# Mutations in a minibinder against a Rhizophagus clarus ricin B lectin domain

A 64-residue minibinder was modeled against a ricin B lectin domain-containing protein from Rhizophagus clarus. All structures and binding outcomes were computed, and none was tested experimentally.

Target: MKFNFLLLLLTSLIAVTLSQQRLDTSKIQSYSNGLFWTSVGGVRLVLKGVDWRFTYYNESSVLISPSEISPPGNYVQYNGPEKQLSIVNITNTVDFPPQVLWEIRPSPLKIYPPLFYICIKFDPSMCATAVETGIVIANSVNDERQFWIFDKS

Starting design: MKKEELTEEEKQYALDYLYVFYILYKPGGYSLEEIIKKAGNSEPLKDYPDAEFLKKIFKEKFLN

A model of the two together, with the target as the first chain:
């Protein structure tokens, strides 16, 4: 099969154009171990993550959704202390349960890249924590496993 | 007291920080100006240039 440089150039241009159109999603990367959030097989950490969408709900809460695999209405849910996160489908959006409401705030560390906590809204001392390839919610105690990087796709 | 110039490292930090605020607040209907002010008033950027400068570099990097 002959190699076609024009096809490679066209493919590269398309990728750049698509990348520039996605300013409302990001990957979520663990600062402590470099792994990424995925929604495949549960909310957990993998080498190649997926894109996430954030929807600001009221003045103080964020909904977190996988951008690629679901219609509107799929959200990351808190399931209790030290338990894995899950994706739930909520079709009635009049009132969101508190378990799908998050607060994203900067860490106190001013180092590159910018680091953030991802915490449950109704108890912001409880934050997403990398534990090997899992993500659990635990008390925030200035722990590198609780620092997250929002990467552009 | 605000910085008047940024090193390339500081500029990259500010841009990536502003990006996070943009993805969080833009869907809620906040204007770019409001988003830039929110980020610029937060602790990590409190010593950085004012909102007009931050908006300029953000637009150049991400929005044209």
């Amino acid at each position: 099969m002959k190699f076609n440089f024009l096809l490679l150039l066209l493919t590269s241009l398309i990728a750049v154009t698509l990348s520039q159109q996605r300013l409302d999603t990001s990957k979520i990367q663990s600062y402590s171990n470099g792994l990424f959030w995925t929604s495949v097989g549960g909310v957990r950490l993998v080498l190649k993550g997926v894109d996430w969408r954030f929807t600001y709900y009221n003045e103080s809460s964020v909904l977190i959704s996988p951008s690629e695999i679901s219609p509107p209405g799929n959200y990351v849910q808190y399931n209790g202390p030290e338990k894995q996160l899950s994706i739930v489908n909520i079709t009635n959006t009049v009132d969101f349960p508190p378990q799908v409401l998050w607060e994203i705030r900067p860490s106190p560390l001013k180092i590159y890249p910018p680091l953030f906590y991802i915490c449950i809204k109704f108890d912001p001392s409880m934050c997403a924590t990398a534990v090997e390839t899992g993500i659990v919610i635990a008390n925030s105690v200035n722990d590198e496993r609780q620092f997250w990087i929002f990467d552009k796709s | 007291m605000k910085k008047e110039e940024l090193t390339e490292e500081e500029k990259q930090y500010a841009l990536d920080y502003l990006y996070v605020f943009y993805i969080l607040y833009k869907p809620g209907g906040y204007s770019l100006e409001e988003i830039i002010k929110k980020a610029g008033n937060s602790e990590p950027l409190k010593d950085y240039p004012d909102a007009e400068f931050l908006k300029k570099i953000f637009k150049e990097k991400f929005l044209n």

The binder's first helix lay across the target's strands and loops. Binder Q12, Y13, D16 and Y17 met the target loop around Y112 and P114, while V20, I23 and L24 covered a hydrophobic patch including target F54, I104, F116 and F150. Binder Y25 and Y30 flanked target Y56, and binder F62, on the third helix, reached target L23 and K152.

## Y17->V and Y19->F

Scoring of Y17->V with Y19->F placed the variant above the starting design in predicted binding. Binder V17 kept target P114 but gave up P106 and F116. Binder F19 lost the tyrosine's hydrogen bond to the target T25 backbone, kept S26 and K152, and gained L23, a neighbor plausibly suited to a nonpolar ring. Neither mutation could be credited alone, and both entered the running best.

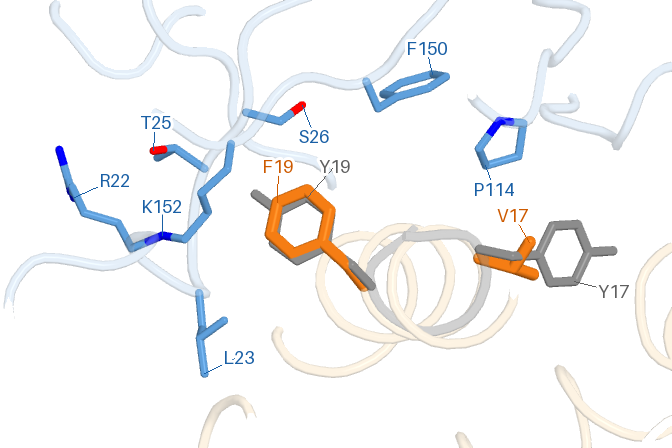
Y19->F and Y17->V near target L23, S26, P114 and K152, with old side chains gray, new ones orange and target residues blue. These views use one predicted model apiece and draw its polar contacts as dashes; the text goes by what most predictions agree on, which may be fewer bonds.

## V20->F and E43->Q

Predicted binding strength with V20->F and E43->Q seemed far lower than for the running best. No reliable binding arrangement emerged. Binder V20 had fitted against target F116 and F150, where a ring may have been too large. Binder E43 had hydrogen-bonded to target K110 through a backbone interaction.

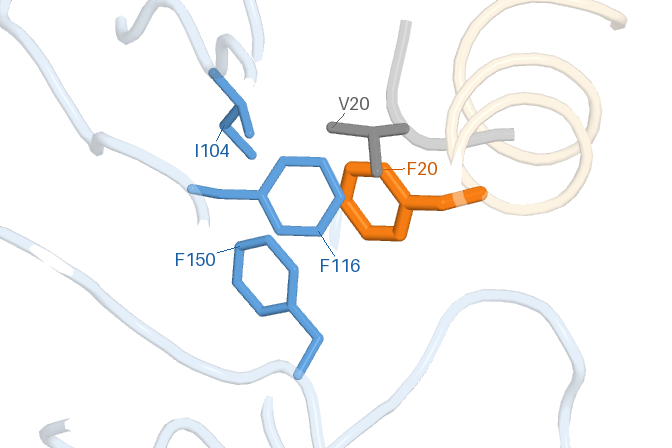
V20->F beside target I104, F116 and F150.

## Y13->W, F19->M and G28->M

After Y13->W, F19->M and G28->M, modeled binding deteriorated sharply, and the binder's placement became uncertain. Tryptophan may have crowded target I111, Y112 and P114. The methionines replaced a ring against target L23 and a glycine grazing target Y56, so any of the three could have been responsible.

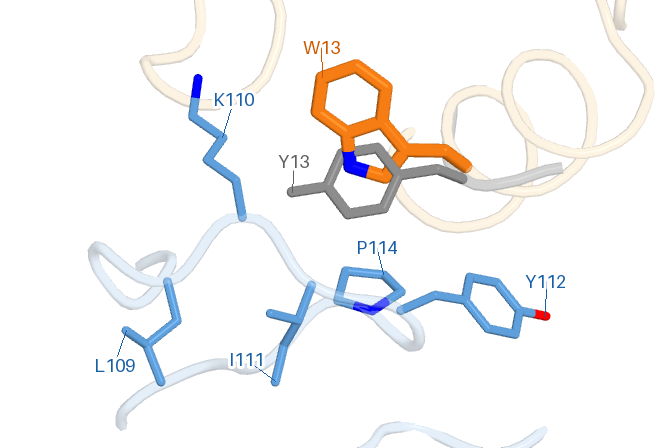
Y13->W, overlaid on the earlier pose, near target I111, Y112 and P114.

## Y22->I, E43->W and P44->L

Versus the running best, the Y22->I, E43->W and P44->L variant was predicted to be much the weaker binder. It could not be positioned reliably. Binder Y22 had rested against target L23, and binder P44 against target P106. Losing proline while adding a bulky neighbor may have reshaped the binder loop.

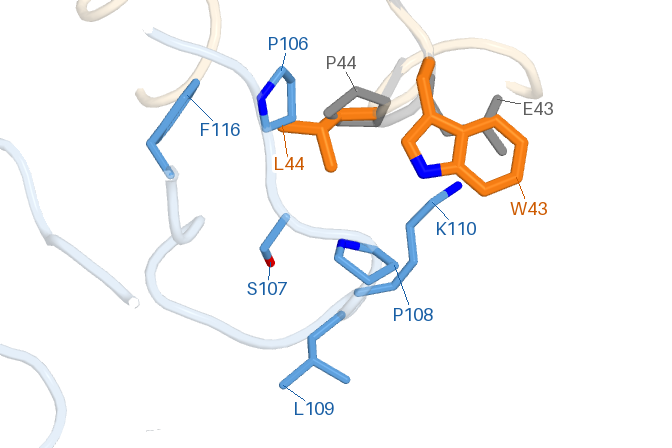
P44->L and E43->W, overlaid on the earlier pose, near target P106, P108 and K110.

## Y22->D and L24->F

Under Y22->D and L24->F, interaction with the target was expected to be strongly disfavored. Without a dependable complex, the cause could only be inferred: aspartate put a charge beside target L23, and phenylalanine enlarged a side chain already seated against target F54 and I104.

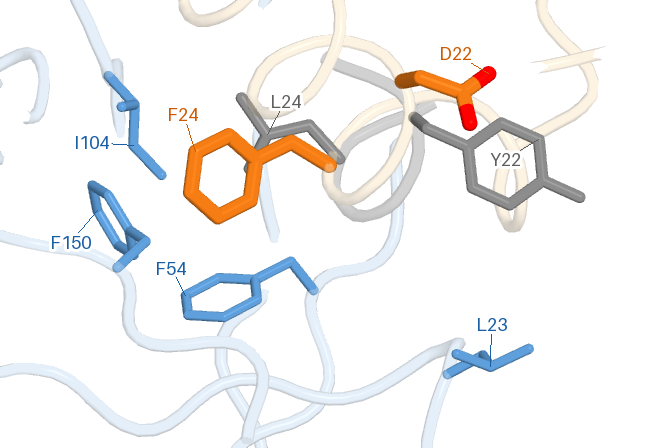
L24->F and Y22->D with target L23, F54 and I104.

## D16->P and F62->W

Carrying D16->P and F62->W, the binder was predicted to be far weaker than the running best. Its docking was unresolved. Proline removed the side chain that hydrogen-bonded to target Y112 and probably strained the first helix, while tryptophan added bulk near target Q21 and L23.

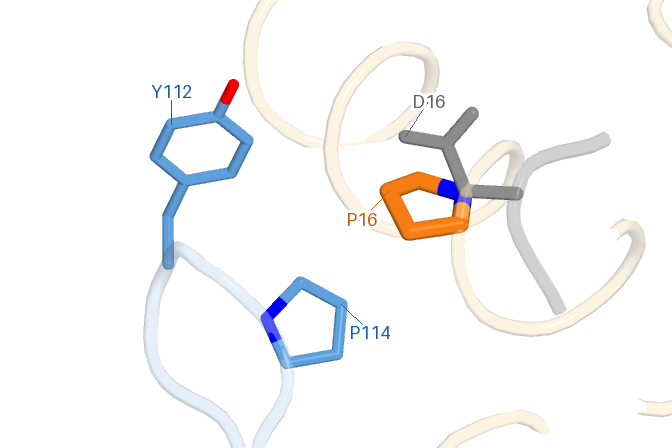
D16->P beside target Y112 and P114.

## D16->W and Y30->H

Scoring put the D16->W and Y30->H variant far below the running best in predicted binding. No convincing pose was found. Tryptophan replaced a small hydrogen-bond acceptor with a large ring beside target Y112 and P114, and histidine offered target Y56 a smaller, more polar partner. Either might have been costly.

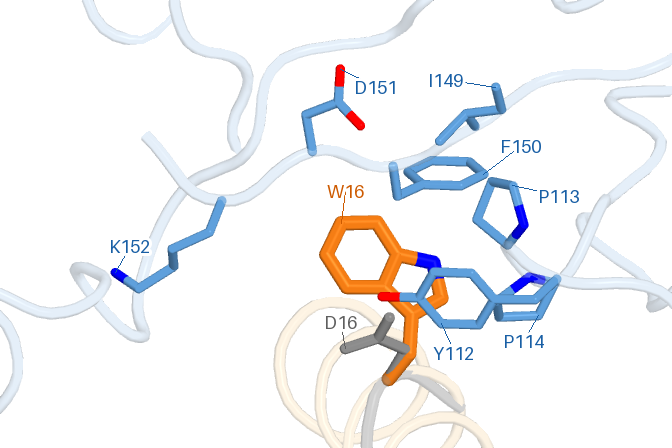
D16->W, overlaid on the earlier pose, near target Y112, P114 and K152.

## Y30->F and K61->E

Computed binding strength with Y30->F and K61->E seemed higher than for the running best. Binder F30 still lay against target Y56, suggesting that the hydroxyl was dispensable. Position 61 made no lasting target contact with either charge. The contacts therefore did not explain the gain, and both mutations were carried forward.

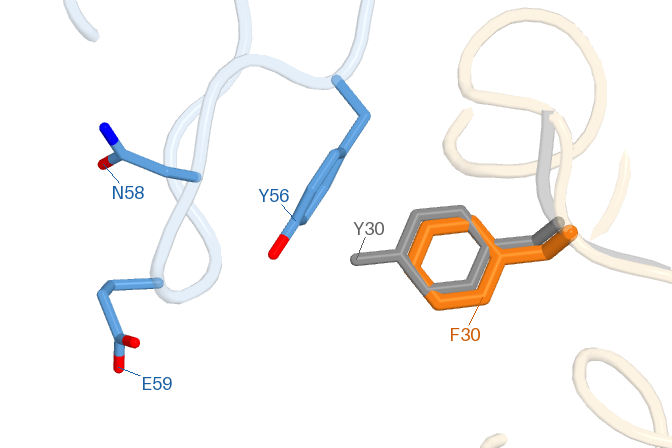
Y30->F near target Y56, N58 and E59.

## I23->L and E43->R

Predicted binding after I23->L and E43->R remained comparable. Binder L23 kept target F54 and added D24 and T25. Binder R43 met target P108 but lost the glutamate's salt bridge and backbone hydrogen bond to target K110. Gains and losses may have offset each other, and the running best was retained.

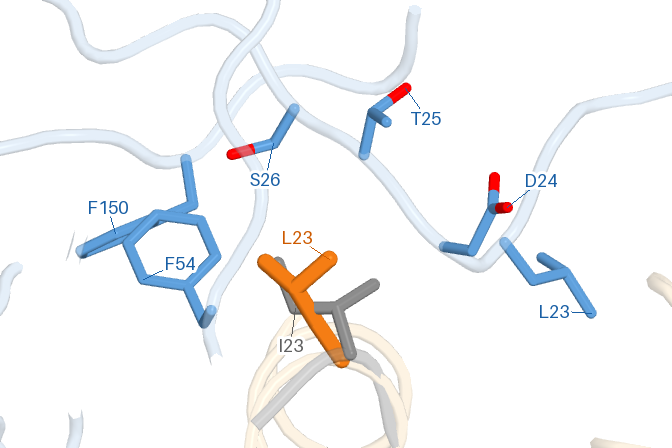
I23->L near target D24, T25 and F54.

## L24->E and L63->F

Versus the running best, the L24->E and L63->F variant was modeled as a much weaker binder. It had no well-defined pose. A carboxylate against hydrophobic target F54 and I104 was the likelier cause, since binder L63 had only brushed target L23.

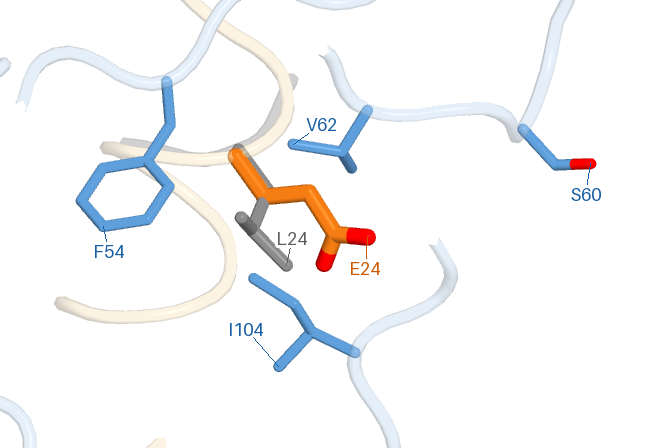
L24->E near target F54, V62 and I104.

## F19->V, F21->Y and L24->Y

With F19->V, F21->Y and L24->Y, the interaction was predicted to be heavily disfavored, and placement was unreliable. Valine shortened the binder's reach toward target L23, S26 and K152. The tyrosines brought hydroxyls toward the hydrophobic patch, near target F116 and F54, and position 24 again grew in a possibly tight space.

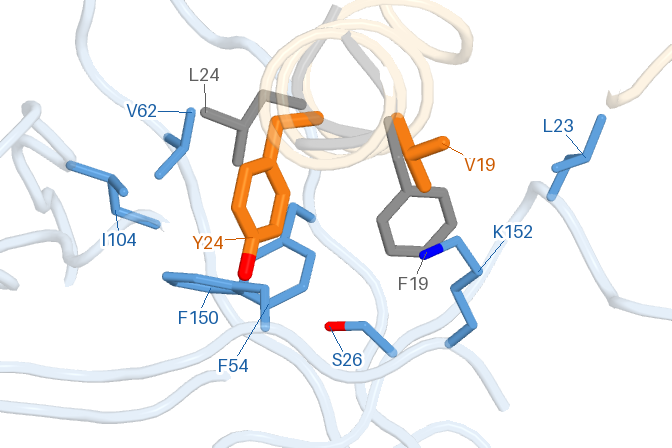
L24->Y and F19->V, overlaid on the earlier pose, with target L23, F54, I104 and K152.

## Y13->Q and E43->K

Carrying Y13->Q and E43->K, the binder was expected to be far weaker than the running best. No trustworthy complex resulted. Lysine faced target K110 with a like charge, but arginine had been tolerated there alongside I23->L. Suspicion thus fell more on losing the ring against target I111, Y112 and P114.

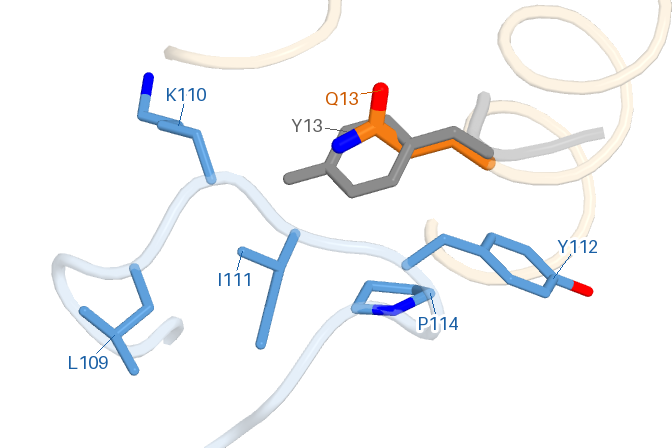
Y13->Q, overlaid on the earlier pose, near target I111, Y112 and P114.

## Y25->K and P44->E

Scoring of Y25->K with P44->E placed predicted binding well below the running best, with the pose undetermined. Charged, flexible side chains replaced the rings that had touched target Y56 and P106, respectively, probably weakening both nonpolar contacts.

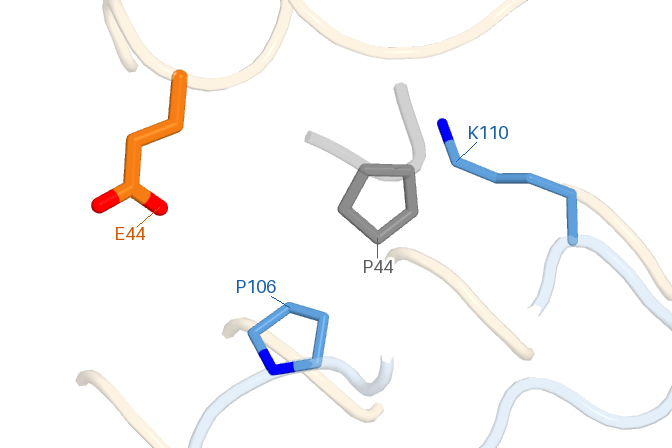
P44->E, overlaid on the earlier pose, near target P106 and K110.

## F19->W and P49->G

Modeled binding strength with F19->W and P49->G seemed far lower than for the running best. The binder shifted, and W19 kept target K152 but lost L23 and S26. New contacts from binder Y13 to target K110 and binder F21 to target P106 did not compensate. The larger ring may have forced the move, although glycine, making no persistent target contact, could have loosened its loop.

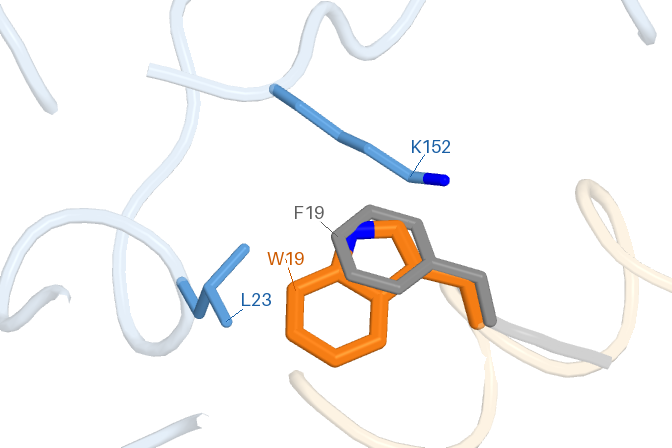
F19->W near target L23 and K152, with the old binder overlaid on the new pose.

## Y13->K, F30->A and E43->Y

After Y13->K, F30->A and E43->Y, predicted binding deteriorated greatly. The model gave no secure placement. The variant lacked both the ring against the target's I111 to P114 stretch and the ring against target Y56, as well as the salt bridge to target K110. These losses could not be separated.

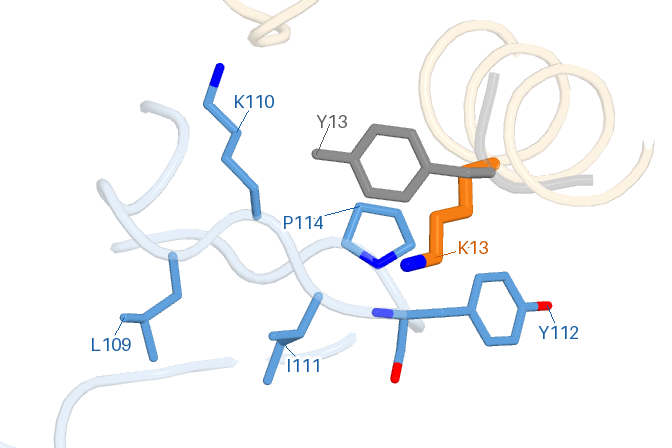
Y13->K, overlaid on the earlier pose, near target K110, I111, Y112 and P114.

## D16->E and I23->L

Versus the running best, the D16->E and I23->L variant was predicted to be about equally good. Binder E16 preserved the hydrogen bond to target Y112 but lost the salt bridge to K152. Binder L23 spread beyond target F54 to D24, T25, S26 and F150. The broader contact brought no net gain, and neither mutation was kept.

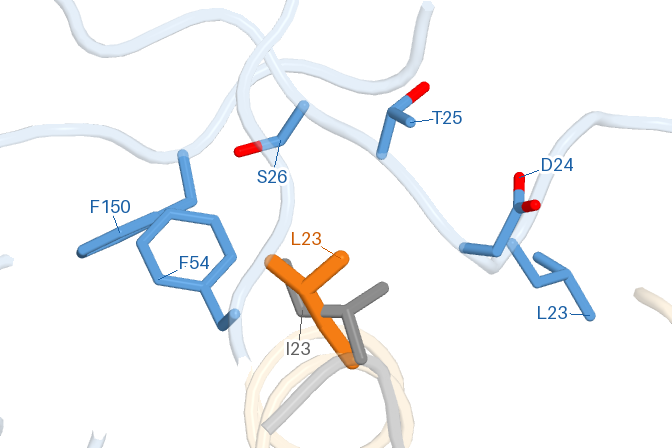
I23->L among target D24, T25, S26, F54 and F150.

## Y22->M and P44->E

Under Y22->M and P44->E, the modeled interaction was strongly disfavored and its geometry uncertain. Methionine stayed hydrophobic but may have covered target L23 less well than a ring. Glutamate again displaced the proline facing target P106, a plausible shared cause with the earlier P44->E result.

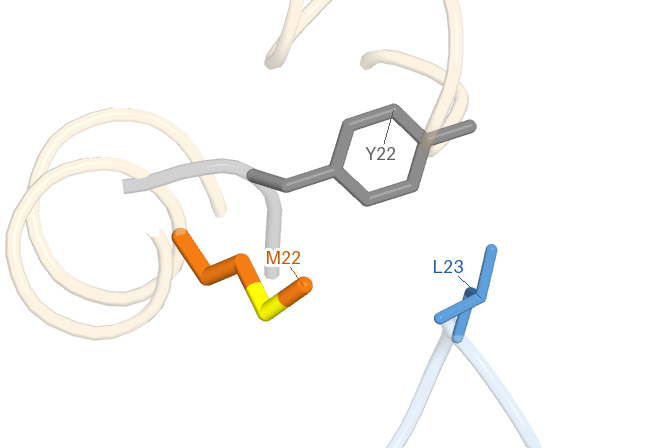
Y22->M, overlaid on the earlier pose, beside target L23.

## Q12->K, Y13->F and S42->Q

Carrying Q12->K, Y13->F and S42->Q, the binder was predicted to be stronger than the running best. Binder K12 stayed against target Y112, F13 added target K110 to the tyrosine's contacts, and Q42 lightly touched target P106. Binder F21 also gained target P106, while E43 and P44 gained target P108. A closer fit along this target loop may have explained the improvement, and all three mutations were adopted together.

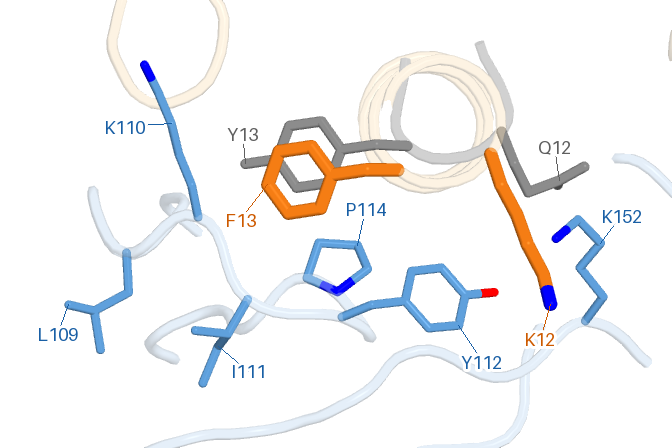
Y13->F and Q12->K near target K110, I111, Y112 and P114.

## D16->G, G28->A and E61->W

Scoring of D16->G, G28->A and E61->W placed predicted binding far below the running best. No stable placement was identified. Glycine removed the hydrogen bond to target Y112 and the salt bridge to target K152, and may have destabilized the helix. The other two binder positions had made little or no target contact.

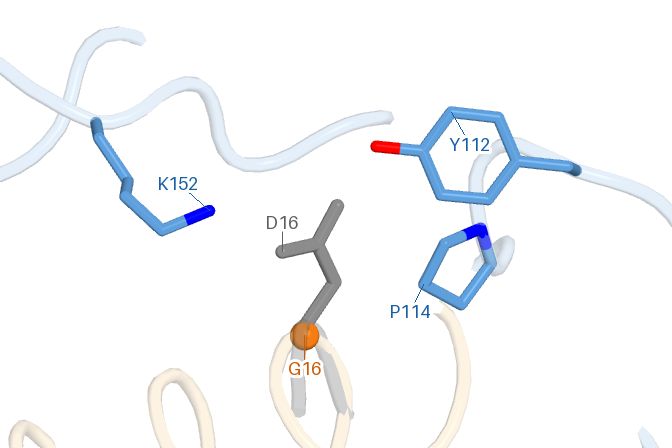
D16->G, overlaid on the earlier pose, near target Y112, P114 and K152.

## The resulting design and what the target favors

The best design combined Q12->K, Y13->F, Y17->V, Y19->F, Y30->F, S42->Q and K61->E. It had a confidently modeled interface and was predicted to bind far better than the start.

Final design: MKKEELTEEEKKFALDVLFVFYILYKPGGFSLEEIIKKAGNQEPLKDYPDAEFLKKIFKEEFLN

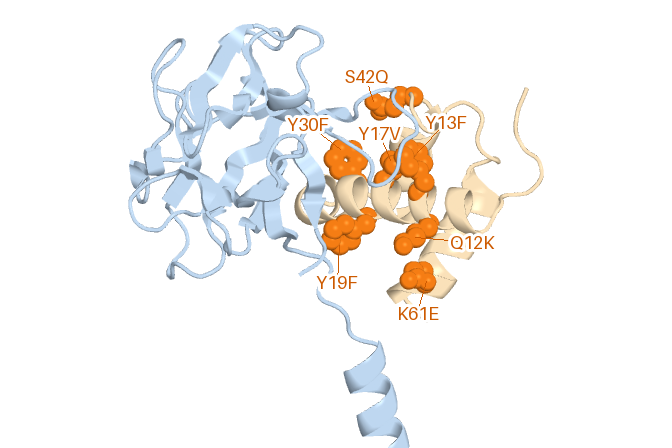
The final complex, with the target pale blue, the binder pale orange and side chains that differ from the start as orange spheres.

Because mutations were always combined, each positional preference was an inference. The predictions favored a helix presenting medium-sized aliphatic side chains to the target's hydrophobic patch: binder V20 against F116 and F150, isoleucine or leucine at 23 against F54, and L24 against F54 and I104. Around this patch they favored phenylalanine at binder position 13 for the target's K110 to P114 stretch, at 19 for target L23, S26 and K152, and at 30 for target Y56. Binder Y22, Y25 and P44 were best retained against target L23, Y56 and P106, respectively.

The main polar requirement appeared to be a carboxylate at binder position 16, hydrogen-bonded to target Y112, with aspartate also reaching target K152. The salt bridge from binder E43 appeared dispensable. The predictions argued against tryptophan at binder positions 13, 16 or 19, rings at 20 or 24, charge in the hydrophobic patch, and proline or glycine at 16.